# Shaping a minibinder against ribosomal protein bL17

Target, large ribosomal subunit protein bL17 from Bacillota: MGYRKLQRTKSQRKALLRDLTTNLILNGKIQTTEARAKEVRRQAEKMITLGKRGDLAARRLAATYLRDVEDENKIKNATNAEDIVEQKAVKTLFSDVAPRFKSRNGGYTRIYKLGQRRGDAAPMALLEFVD

Starting binder, 94 residues: SAEKERLLREKSEGITAEIRSYLKNDGDDISDEAKDIAEDFFAAVEEGDYIEAIRVLAKLVRVLRDGETETEHSIAKVLIADLQSLLDTLQSNQ

Folding the sequences together gives this model.
């Protein structure tokens, strides 16, 4: 069973892609494999299209895909429940990221090749938002 | 403190009972995503992990607030008050 433990399940791969897409929206860039960067690009551009719509239905769809980024210290120090209810990634998408691209119809990200990772020599990439 | 921990436990168990009642009585109007998050909340309370319970409850409020039904919106209003009560207890000087 050890060999099988090295492979990701379909469920684990979907979760990884959601986490990477969320991190891209929050941080403006991520480093990952080239294959994952291409997949994340597709999802992130769908999210930006939802953010450009701006309506409640679009917000709900984005909220079902994007994951929370929790800061345990934020919870420990919070005094107002509204401050921890807000989904930071969705807020960032609709308030900061999507407005940058109102006049553009796609092509919101770019991929820079970074060479091979040590260990398994996987081709690595930087995925980030265009100007 | 032991008093703060006991209060967090008591409030969290009350919230658990409340959410289970919503699932029983209004389950057809509650999304599968919200139900999954509710189960995560129940697990955090069972483990006594009240920071995690608060985090998960905040996520549940968010999903219900953005839900399709007025039932979900009404439940979110109740649960945000519960979340505030847990935060007040967490921040108390007990």
């Amino acid at each position: 069973m050890g060999y099988r433990k090295l492979q990701r399940t379909k469920s684990q791969r979907k979760a990884l892609l959601r986490d990477l897409t969320t991190n891209l929206i929050l941080n403006g860039k991520i480093q990952t494999t080239e294959a994952r960067a291409k997949e994340v690009r597709r999802q992130a551009e769908k999210m930006i299209t939802l953010g450009k719509r701006g309506d409640l239905a679009a917000r709900r769809l984005a909220a079902t895909y994007l994951r929370d980024v929790e800061d345990e210290n934020k919870i420990k120090n919070a005094t107002n429940a509204e401050d921890i209810v807000e989904q930071k990634a969705v807020k960032t998408l609709f308030s900061d990221v999507a407005p940058r691209f109102k006049s553009r119809n796609g092509g919101y990200t770019r991929i820079y090749k970074l060479g091979q990772r040590r260990g398994d020599a996987a081709p690595m990439a930087l995925l980030e938002f265009v100007d | 403190s032991a008093e703060k921990e006991r209060l967090l436990r008591e409030k969290s168990e009350g919230i658990t009972a409340e959410i289970r009642s919503y699932l029983k009585n209004d389950g057809d109007d509650i999304s599968d995503e919200a139900k999954d998050i509710a189960e995560d909340f129940f697990a955090a309370v069972e483990e006594g992990d009240y920071i995690e319970a608060i985090r998960v409850l905040a996520k549940l409020v968010r999903v219900l607030r953005d839900g399709e039904t007025e039932t979900e919106h009404s439940i979110a209003k109740v649960l945000i008050a519960d979340l505030q009560s847990l935060l007040d207890t967490l921040q108390s000087n007990q």

The site combined a basic helix around target R60, a loop including R67 and D68, and a stretch from E72 to Q87 offering hydrophobic side chains (I75, A81, I84, V85) and exposed backbone. The binder met it mainly with helices 3 and 4. All structures and outcomes here are model predictions, and none was tested experimentally.

A script chose the edits, always in the binder, and each trial started from the best design so far, called the baseline.

## The face of helices 3 and 4

Trial 1, R55→G/R62→F/L83→F/L90→Q, ranked far below the baseline for predicted binding. The variant could not be placed reliably, leaving only the old contacts as clues. R55 had rested against target E70 and I75, R62 had formed a salt bridge with target D68, and L83 had packed against target A81 and I84. Glycine removes a side chain and phenylalanine cannot pair charges, so several losses may have combined.

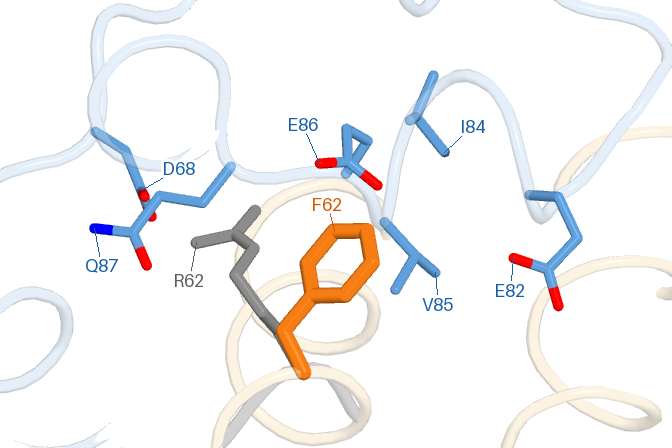
R62→F, laid onto the earlier pose near target D68, V85 and Q87, with the old side chain gray, the new one orange and target residues blue. The close-ups each come from a single predicted structure, whose polar contacts are dashed; some don't hold up in repeat predictions, and the text doesn't count them.

Trial 2, K59→Y/Q84→Y, would be expected to bind more weakly than the baseline. Its placement was also uncertain. K59 had only grazed the target, but Q84 had hydrogen-bonded to the backbone of target T79 and A81, an arrangement that a rigid tyrosine probably could not copy.

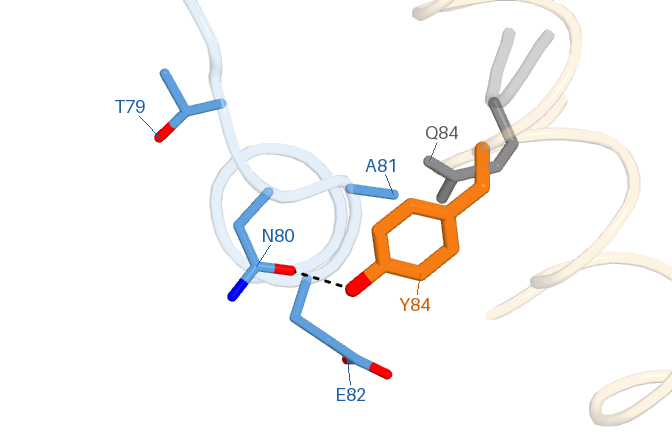
Q84→Y beside target T79, N80 and A81.

In trial 3, G67→R/L83→R was expected to lower affinity sharply. No dependable structure emerged. The edits put positive charge both near target R60 and in place of the leucine covering target A81 and I84, and either could have been costly.

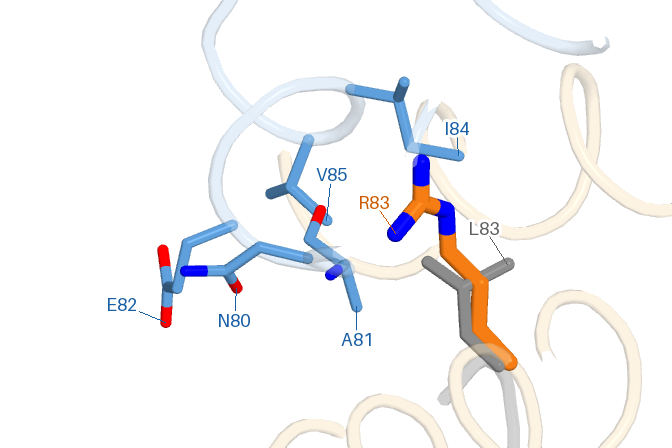
L83→R, laid onto the earlier pose near target A81, I84 and V85.

## Around the helix ends

With D66→L/Q91→H in trial 4, the predicted interaction benefited, and this variant became the baseline. At the end of helix 3, L66 kept the backbone hydrogen bond to target R60, which needs no particular side chain. On helix 4, H91 preserved glutamine's bonds to the backbone of target K76 and A78 and now lay against N77 and T79. The ring may have suited this loop, but some packing was lost elsewhere and neither edit was tested alone.

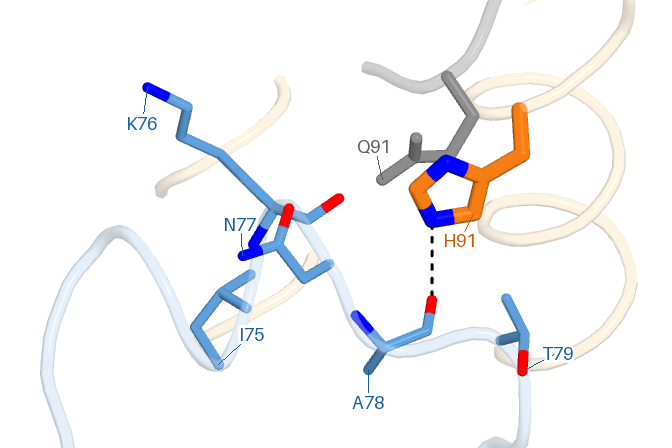
Q91→H beside target K76, N77, A78 and T79.

Benchmarked against that baseline, trial 5, A58→V/R65→K/Q84→M/L87→M, ranked far lower for predicted binding. These modest-looking edits left no trustworthy docked structure. Valine added bulk against target I84 and V85, while methionine at 84 could not replace the amide's hydrogen bonds. R65's salt bridge to target E82 and L87's packing may also have been disturbed.

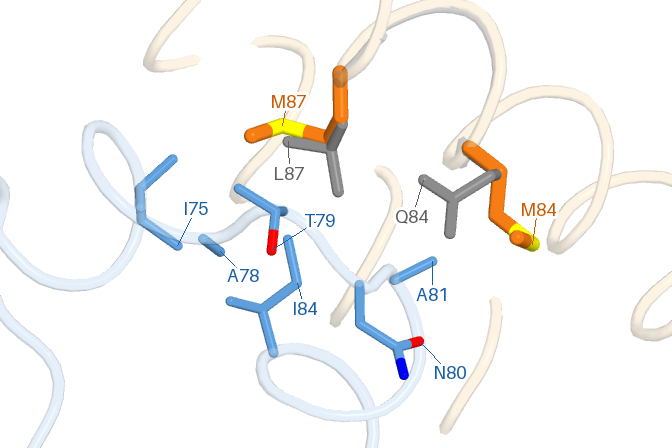
L87→M/Q84→M, laid onto the earlier pose near target T79, A81 and I84.

One would expect trial 6, R62→E/R65→Y/L66→I/E68→Q, to bind less tightly than the baseline. R62 had by then paired with target E70, and R65 with target E82. Both salt bridges vanished, although E62 still lay along target V85 to Q87. I66 touched target R60 without the backbone bond, and Q68 made no lasting contact. The lost polar pairings plausibly outweighed the new packing.

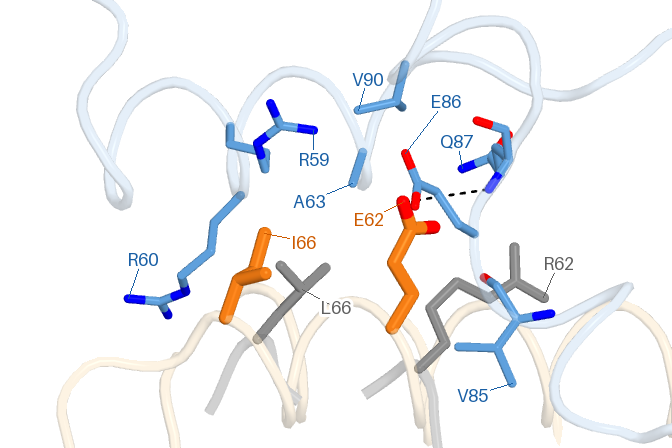
R62→E/L66→I with target R60, V85, E86 and Q87.

In trial 7, I51→E/R65→I/G67→W/D88→Q was expected to reduce affinity. I51 had packed on target I75 and K76, whereas glutamate sat close to the like charge of target E72. I65 gave up the bridge to target E82. W67 did reach target R60, but the binder shifted and helix 4 lost packing, suggesting that one added contact could not compensate.

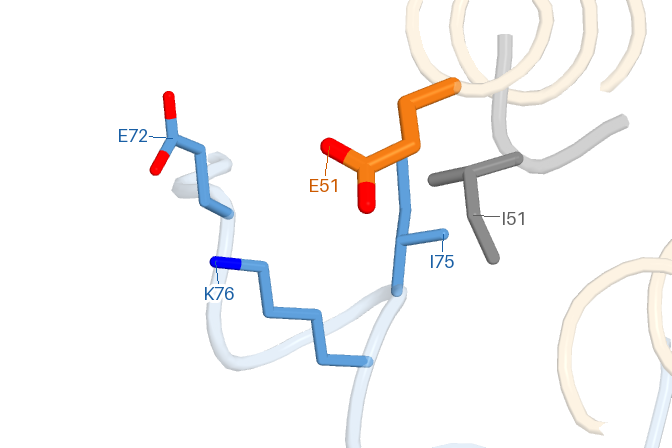
I51→E near target E72, I75 and K76.

## Along helix 3

With D26→Y/I51→V/A58→G/R62→A in trial 8, the modelled interaction benefited greatly, and all four edits entered the baseline. Y26, like the aspartate before it, had no consistent target contact, and V51 still packed on target I75 and K76. G58 only brushed target I84 and V85. A62 surrendered the bridge to target E70 and the bond to V85's backbone, but still touched Q87.

The new contacts appeared elsewhere: binder S31 and E33 reached target R60, with E33 forming a salt bridge. Smaller side chains on helix 3 may have let the binder settle so that helix 2 could engage.

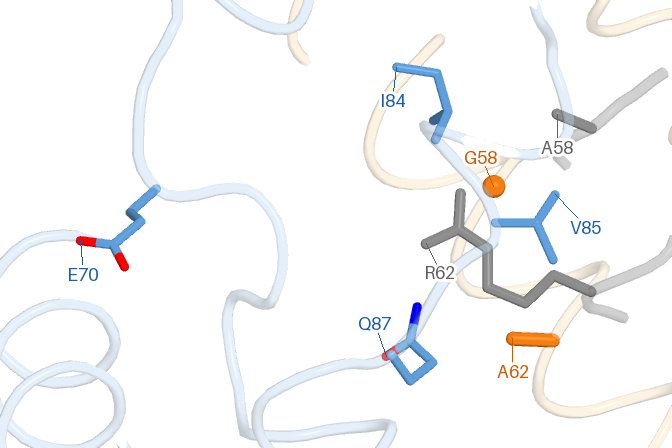
R62→A/A58→G facing target E70, I84, V85 and Q87.

Trial 9, V51→I/E52→Q/A62→R/I80→A, ranked far below this baseline for predicted binding. The restored R62 bonded to the backbone of target V85, yet S31 and E33 lost their hold on target R60. Neutral Q52 dropped a salt bridge to target R67, and A80 gave up most of isoleucine's packing on target A81, E82 and V85, so the cost was probably shared.

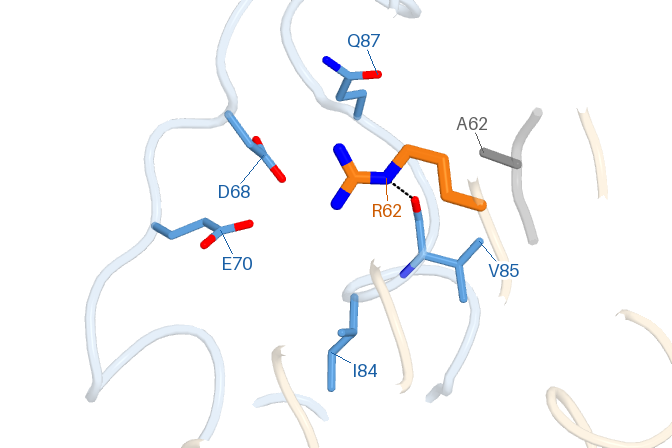
A62→R near target D68, V85 and Q87.

Trial 10, E39→D/V51→I/A62→R/H91→N, would be expected to bind much more weakly than the baseline. Position 39 stayed clear of the target. N91 kept the bond to target A78's backbone but lost the bond to K76 and histidine's packing. R62 bridged to target D68, while S31 and E33 again lost packing on target R60. Both trials restoring I51 and R62 thus loosened that region, consistent with a preference for less bulk, though neither separated the two edits.

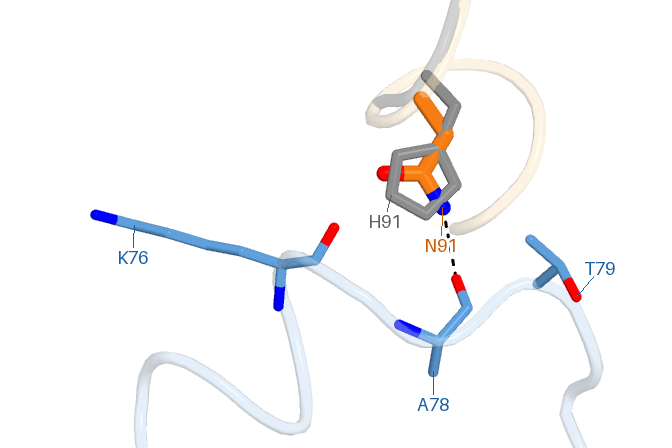
H91→N beside target K76, A78 and T79, with the old binder laid onto the new pose.

In trial 11, E47→R/K59→R/L66→N/L90→M was expected to lower affinity substantially. K59 had bonded to the backbone of target T64, despite lying near target R18. Arginine lost that bond and approached another positive charge, target R67. N66 traded leucine's contacts with target R59 and R60 for a hydrogen bond to Q87, and S31 and E33 lost packing too. With positions 47 and 90 hardly involved, weakened contact with the basic helix seemed the likeliest cause.

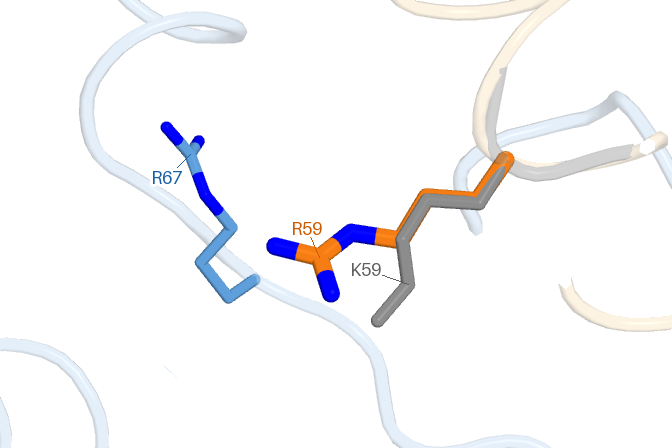
K59→R near target R67, with the old binder laid onto the new pose.

## Helix 2 and the wider binding face

With E33→D/E68→D/L87→W/L90→F in trial 12, the predicted interaction suffered. D68 kept its bridge to target R60, but D33, a carbon shorter than glutamate, lost its own and scarcely reached target R60, L61 and T64. W87 bonded to target I75's backbone, and F90 packed on target E72, I75 and K76. However, S31, V51 and I80 each lost packing, so the large rings may have displaced their neighbours.

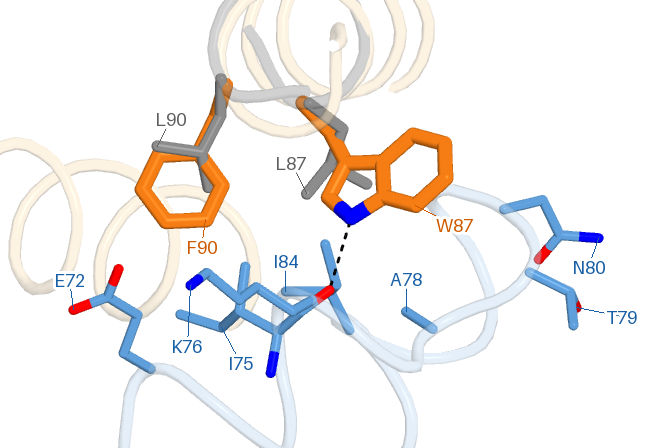
L87→W/L90→F against target E72, I75, K76, A78 and I84.

Set against the baseline, trial 13, I37→V/G58→L/V63→T/E68→L, ranked far lower for predicted binding. The model could not settle on a placement. Leucine at 58 may have crowded target I84 and V85, while leucine at 68 could not form a salt bridge with target R60. The other edits altered side chains that had packed on target T64 and R60.

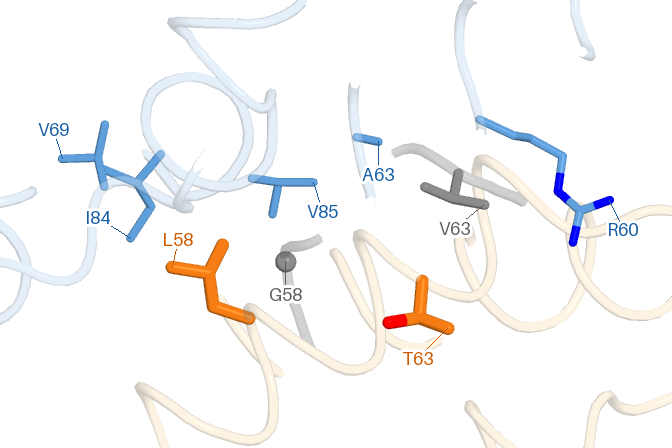
G58→L/V63→T near target R60, A63, I84 and V85.

One would expect trial 14, E33→G/V63→S/R65→E/L83→M, to bind far less tightly than the baseline. No reliable complex was obtained. G33 and S63 cut back side chains that had held target R60, and E65 put an acid where arginine had paired with target E82, probably turning attraction into repulsion. Any effect of M83 on packing was hidden among these.

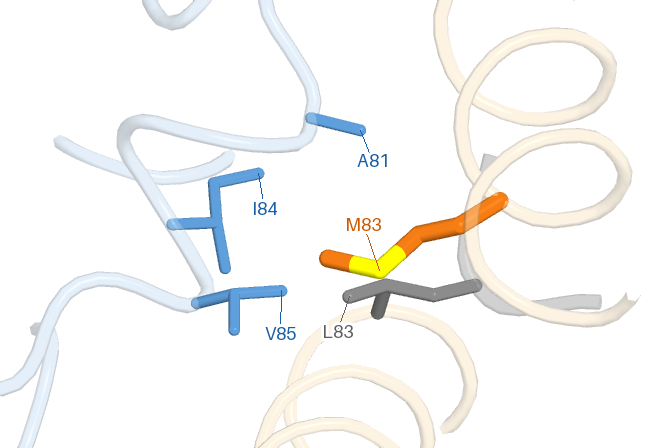
L83→M beside target A81, I84 and V85.

In trial 15, E33→W/E47→M/G58→E/I80→F was expected to cut affinity severely. The binding arrangement was again unresolved. W33 removed a charge partner for target R60, and E58 introduced bulk and charge opposite hydrophobic target I84 and V85. Both were plausible causes, and the roles of M47 and F80 could not be read.

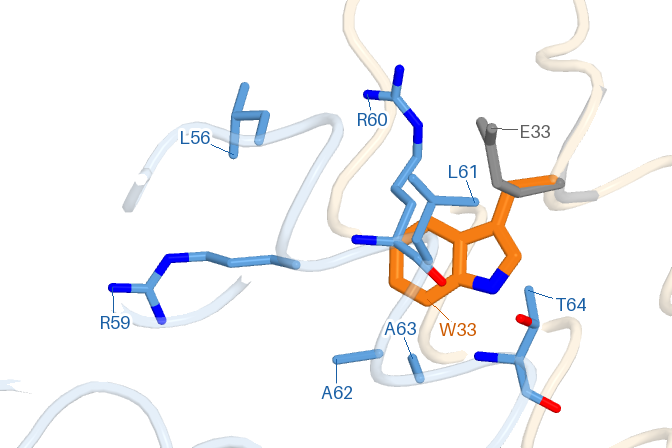
E33→W, laid onto the earlier pose near target R60, L61 and T64.

With E47→A/I54→L/R55→Y/I80→F in trial 16, the predicted interaction benefited, and the edits were kept. R55 had sat near the like charge of target R67. Tyrosine removed that likely repulsion, still packed on target R67 and I75, and bonded to D68's backbone. L54 retained target I75 but not I84, and A47 made no steady contact. F80 covered the same target residues as isoleucine, suggesting that it had not by itself undone trial 15. L90 gained packing on target K76, while K59 lost target T64. Y55 offered the clearest explanation, although it was not isolated.

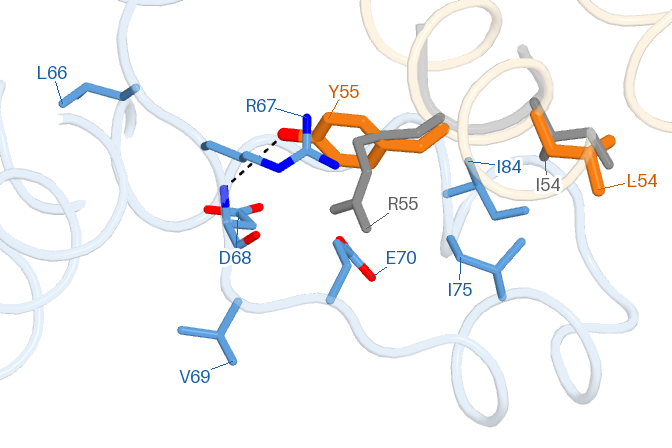
R55→Y/I54→L with target R67, D68, I75 and I84.

## What bL17 wants from a binder

The best design combined the edits of trials 4, 8 and 16, and ranked far above the start for predicted binding, with a confidently modelled interface.

Final binder: SAEKERLLREKSEGITAEIRSYLKNYGDDISDEAKDIAEDFFAAVEAGDYVEALYVLGKLVAVLRLGETETEHSIAKVLFADLQSLLDTLHSNQ

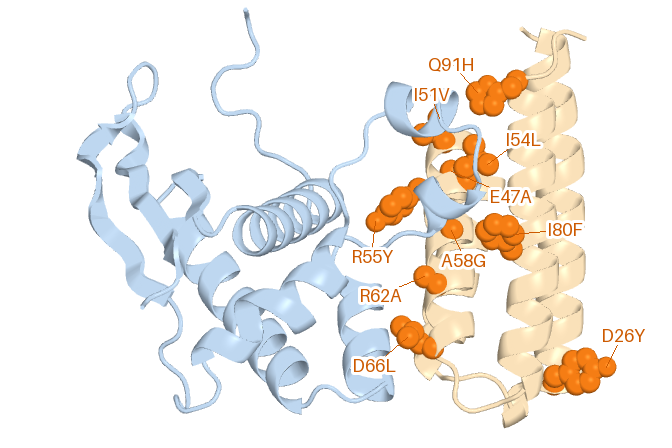
The final complex, with the target pale blue, the binder pale orange and side chains that differ from the start shown as orange spheres.

Because edits came in groups, these preferences are inferences. At the target's basic helix, the predictions favor binder E33 and E68 pairing with target R60, supported by nonpolar I37, V63 and L66. Elsewhere they favor complementary charges, with E52 opposite target R67 and R65 opposite target E82, and a neutral aromatic such as tyrosine at 55.

Over the target's hydrophobic stretch, they favor small residues at binder 51, 58 and 62, leucines at 54, 83 and 87, and a sizeable hydrophobe at 80. Binder Q84 and H91 suit the exposed backbone from target K76 to A81.

The predictions disfavor bulk at binder 58 and 62, an acid at 51 beside target E72, positive charge close to target R67, and replacing E33, R65, L83 or Q84. They also disfavor gaining a local contact at the expense of the hold on target R60.